Biochemist: The target is a PPC domain-containing protein from Sporocytophaga.

Target sequence: MESKVLSHGHETTSLLVFQEGDELISTLEKYAFDHDITSGHFEGIGAFKNVVVAFFDWDKKEYIKIPFDEQLEILSFNGDITIEDEIPKIHAHVVCGRKDGSAVGGHLVEGYVRPTLELVLYKSDKHLRRKVDPKTGVHVIDIRSSGD

Starting binder: LDGLSPANRRFFLEEAAELRRIVAELRAAKAAGASDAVPDRISTKALQLMLRVMARLSGQPGYDELRRGLLRRWRRVRDQ

Structural biologist: All structures and binding effects here are predicted, not measured.

Biochemist: What do the binder mutations L47R and R75L do?

Structural biologist: The starting binder has no reliable pose, so neither old residue has assignable contacts. Predicted binding is weaker. The variant cannot be placed either, leaving the loss unexplained.

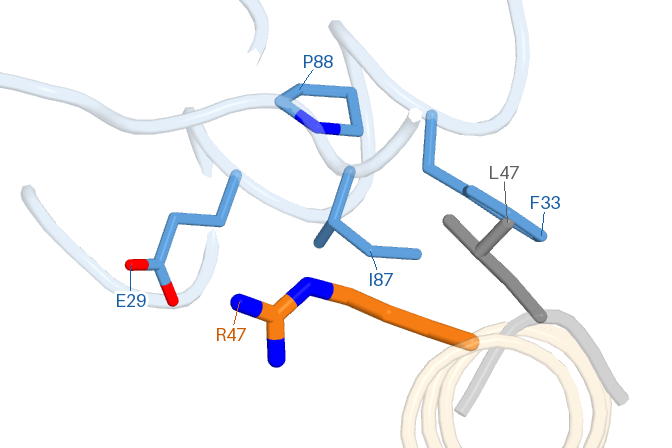
L47R near target E29, F33 and I87, with the old binder overlaid on the new pose (old side chain gray, new orange, target blue). Each close-up shows one of several predicted models, with close polar atoms joined by dashes; some don't hold up in repeat predictions, and the text doesn't count them.

Biochemist: And L51K alone, in helix 2?

Structural biologist: L51's contacts are likewise unknown. The mutation is predicted to strengthen binding, making this the current lead. K51 forms a salt bridge with target E29 and rests against target I87, probably because lysine offers both a charged tip and a nonpolar stem.

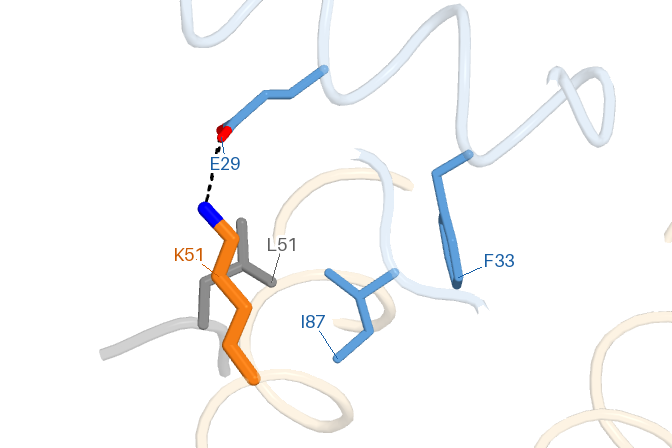
L51K beside target E29, F33 and I87.

Biochemist: What about adding L47F and S58A?

Structural biologist: L47, in helix 2, lies against target E29, K30 and F33, while loop residue S58 grazes target D85. The pair comes out far behind in the prediction. No dependable pose shows which mutation is responsible.

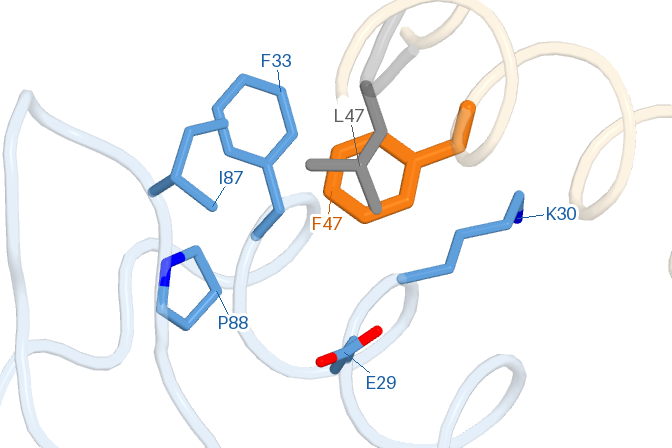
L47F among target E29, K30 and F33.

Biochemist: How does L47A with R78K fare?

Structural biologist: Besides L47, this replaces helix 3's R78, which hydrogen-bonds to the backbone of target F33 and D34 and pairs with target D36. Predicted binding is much weaker, and the pose becomes uncertain. Alanine may leave a gap, and lysine has fewer hydrogen-bonding options than arginine.

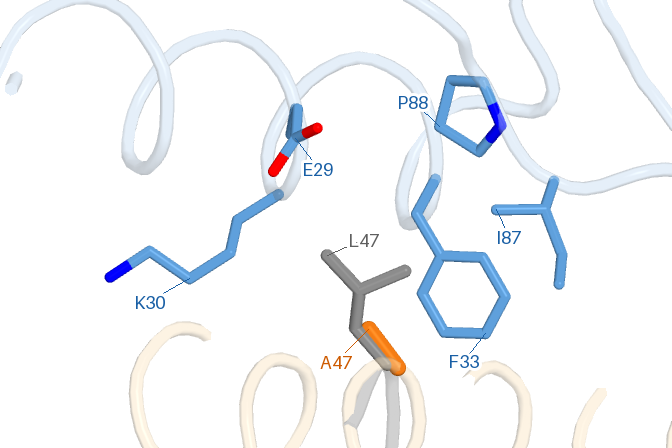
L47A overlaid on the earlier pose, near target E29, K30 and F33.

Biochemist: And L47F with R78H?

Structural biologist: The same contacts are at stake. This variant is far inferior by the score and cannot be placed reliably. Histidine, shorter and mostly neutral, may serve target D36 poorly.

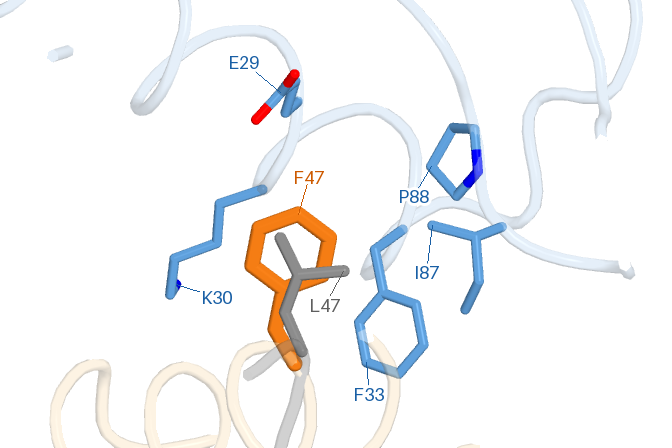
L47F with target F33, I87 and P88.

Biochemist: What does R68Y do in helix 3?

Structural biologist: R68 only brushes target E86. The mutation is predicted to weaken binding. Y68 packs against and hydrogen-bonds to that glutamate, but binder R67 loses its salt bridge to it, possibly a poor trade.

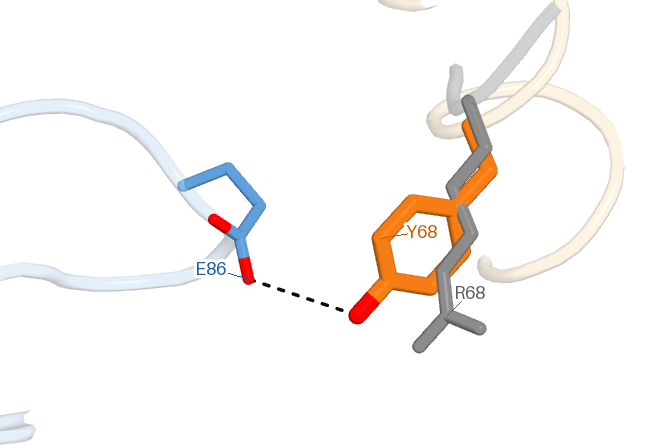
R68Y beside target E86.

Biochemist: What about L47H and M54R, both in helix 2?

Structural biologist: L47 covers the patch around target F33, and M54 contacts target E84, D85 and I87. The variant comes out behind in the prediction, without a trustworthy pose. Both sites may prefer nonpolar side chains despite the nearby acids.

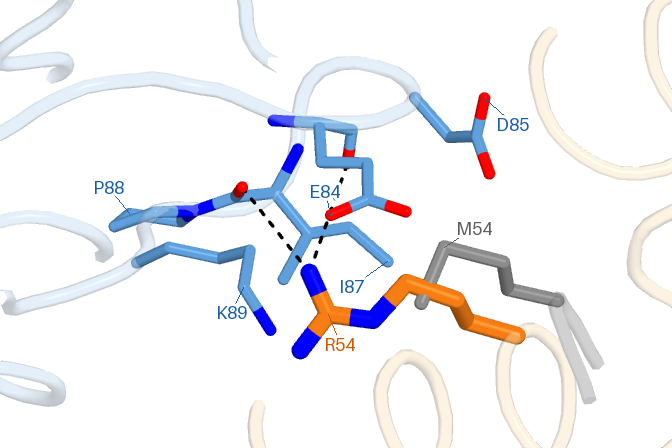
M54R near target E84, D85 and I87.

Biochemist: And W74N with R78G?

Structural biologist: W74, in helix 3, leans on target F33, while R78 holds the adjacent target backbone and D36. Predicted binding is far weaker. The placement is unclear, but removing an aromatic ring and a charge plausibly costs both attachments.

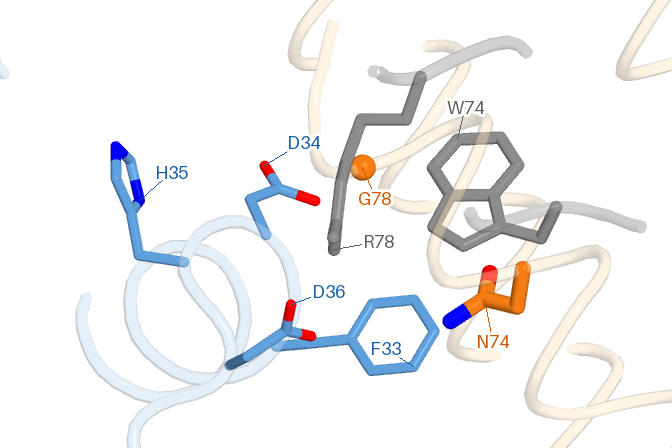
W74N and R78G overlaid on the earlier pose, near target F33, D34 and D36.

Biochemist: What happens with L47F and R67M?

Structural biologist: L47 meets target E29, K30 and F33. R67, in helix 3, hydrogen-bonds to target D85's backbone and pairs with target E86. This trial comes out far ahead in the prediction and becomes the current lead. F47 keeps leucine's partners, M67 packs against target E86 and I87, and binder S43 gains a hydrogen bond to target K30, though K51 loses its salt bridge and packing. Since L47F fares badly in its other pairings, I suspect methionine's nonpolar fit, or the combination, matters.

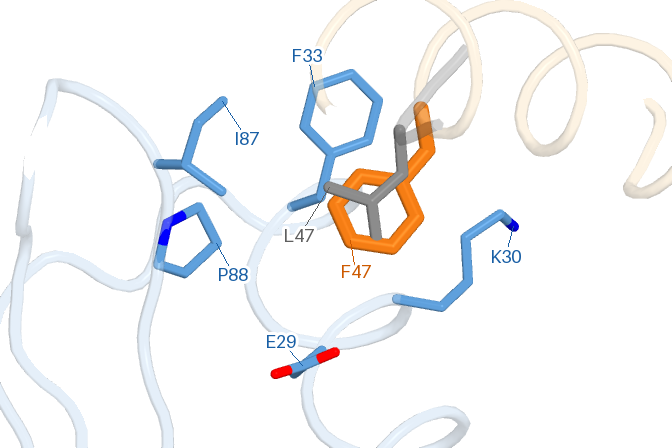
L47F amid target E29, K30 and F33.

Biochemist: From there, what about Y63K and R78K?

Structural biologist: Y63, in helix 3, rests on target D85 and hydrogen-bonds to its backbone. R78 engages target D34's backbone and D36. Together the mutations are predicted to weaken binding greatly. The lysines form salt bridges with target D85 and D36, but both backbone bonds disappear, suggesting charge alone is insufficient.

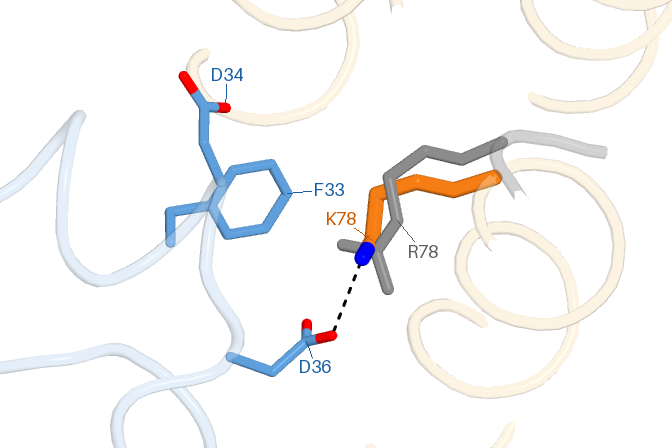
R78K near target F33, D34 and D36.

Biochemist: And K51D with R78H?

Structural biologist: K51 now just skims target E29, while R78 holds target D34 and D36. The result is far inferior by the score, with no settled pose. Aspartate may repel target E29, and histidine may lose arginine's bonds.

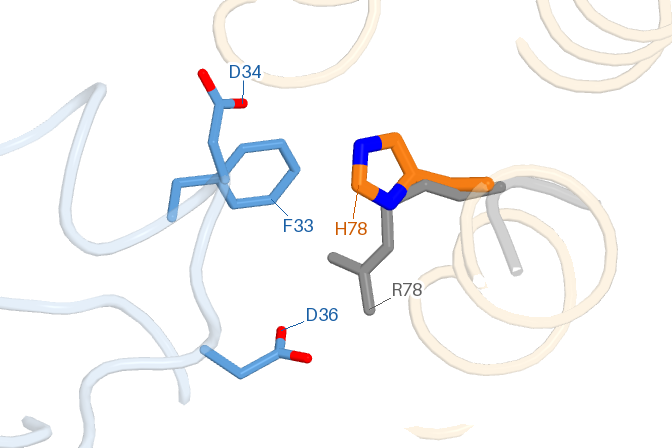
R78H overlaid on the earlier pose, near target D34 and D36.

Biochemist: How about F47P with K51R?

Structural biologist: F47 sits against target E29, K30 and F33, with K51 at that patch's edge. Predicted binding is much weaker. The new contacts are uncertain, but proline removes the aromatic ring and probably distorts helix 2.

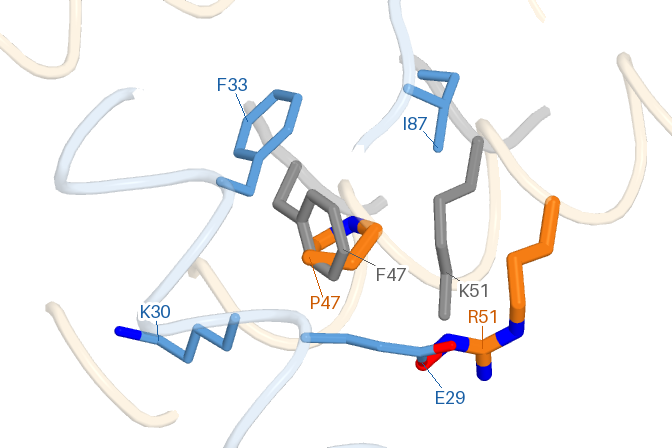
F47P and K51R near target E29, K30 and F33.

Biochemist: What of F47Y with R78Q?

Structural biologist: These residues occupy the target's F33 patch and D34/D36 site, respectively. The pair falls far behind in the prediction. The binder sits differently, with Y47 against target F33, E86 and I87, and Q78 hydrogen-bonding to target D85 and E84's backbone. Losing the salt bridge to target D36 may permit the shift.

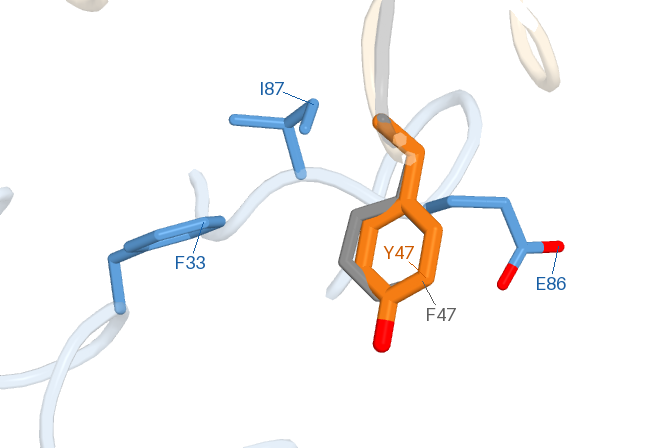
F47Y near target F33, E86 and I87, with the old binder overlaid on the new pose.

Biochemist: And Y63H with R75K?

Structural biologist: Y63 bonds to target D85's backbone, and helix 3's R75 pairs with target D36. Predicted binding is weaker. H63 still hydrogen-bonds to target D85 and K75 keeps the salt bridge. Losing the backbone bond may matter, but contacts elsewhere both appear and vanish, so the cause is unclear.

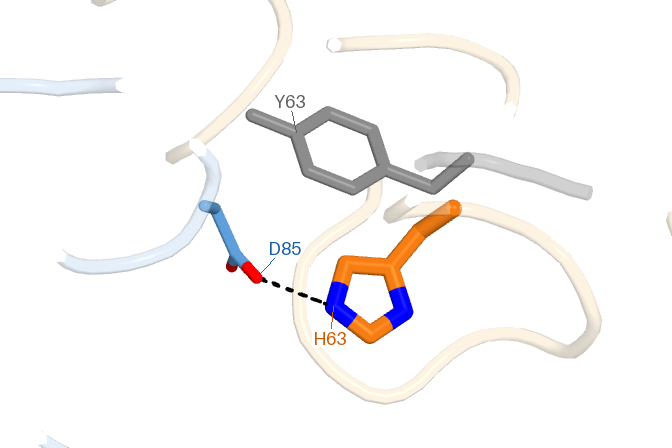
Y63H beside target D85.

Biochemist: What do M54A and D64R do?

Structural biologist: M54 touches target D85 and I87, while D64, in helix 3, puts a negative charge near target E86. The variant is superior by the score and becomes the current lead. A54 still meets target I87, and R64 lies against target E86. Relief of repulsion is a likely reason, though neither mutation is tested alone.

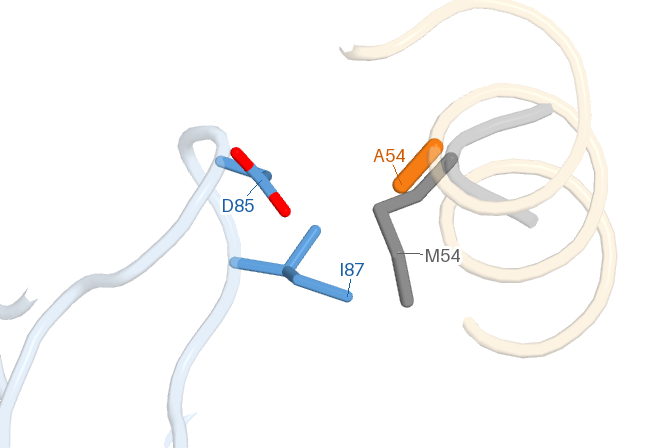
M54A beside target D85 and I87.

Biochemist: How does M67R with R75K compare?

Structural biologist: M67 rests on target E86, and R75 both packs and pairs with target D36. The mutations are predicted to weaken binding sharply. K75 keeps only the salt bridge. R67 forms salt bridges with target D85 and E86, yet binder A54 and R64 lose their packing. Arginine may unsettle its neighbors, although R75K could contribute.

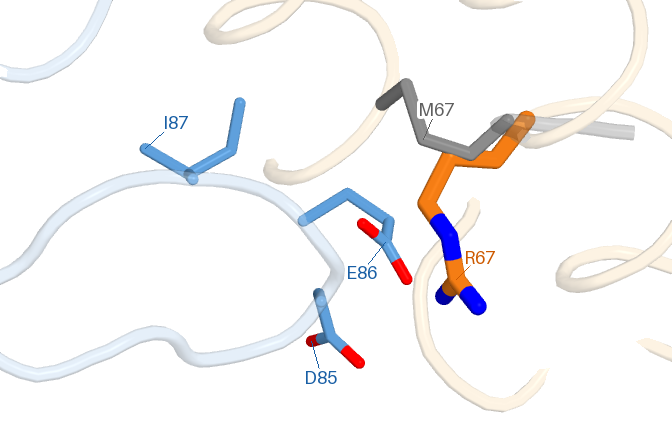
M67R near target D85, E86 and I87.

Biochemist: And F47Y with R56Q?

Structural biologist: F47 contacts target E29, K30, F33 and P88, while helix 2's R56 has no consistent partner. Predicted binding is essentially unchanged, so the current lead stays. Y47 gains a hydrogen bond to target E29 but loses target P88, and Q56 remains unengaged. Tyrosine thus seems tolerated, which points toward R78Q in the earlier pairing.

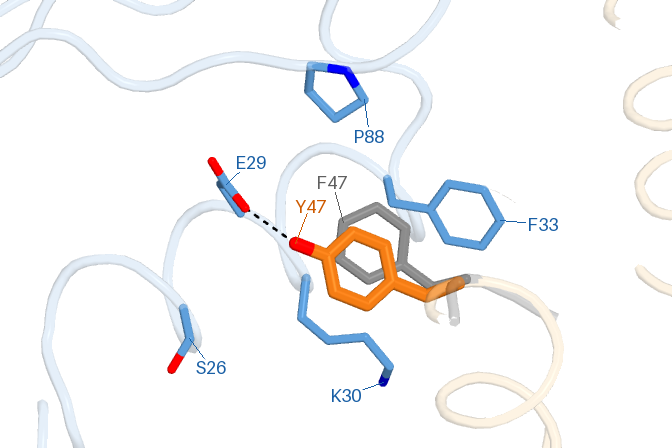
F47Y among target E29, K30, F33 and P88.

Biochemist: Which design is best overall?

Structural biologist: The one carrying L47F, L51K, M54A, D64R and R67M. Its predicted binding is far stronger than the starting binder's, with a confidently modelled interface.

Final sequence: LDGLSPANRRFFLEEAAELRRIVAELRAAKAAGASDAVPDRISTKAFQLMKRVAARLSGQPGYRELMRGLLRRWRRVRDQ

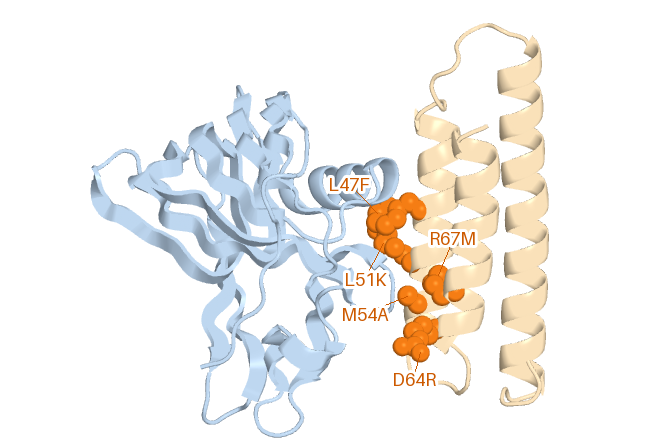
The final complex, with target pale blue, binder pale orange and mutated side chains as orange spheres.

Biochemist: What does this target want from a binder?

Structural biologist: The predictions favor nonpolar packing around target F33, supplied by binder A46, F47, M50 and W74, with tyrosine also acceptable at 47. Nearby, binder D40 and S43 make polar contacts with target K30. Lysine at binder position 51 is preferred to leucine, though its contacts do not persist.

At target D36 they favor binder R75 and R78, the latter also bonding to target D34's backbone. Every replacement of R78 falls far behind, although each comes with another mutation.

Along target D85 to I87, they favor packing by binder A54, S58 and M67, a backbone hydrogen bond from Y63, and arginines at 64 and 68. They argue against acids facing target E29 or E86, against proline, alanine or basic residues at binder position 47, and against giving up packing or backbone bonds merely to add salt bridges.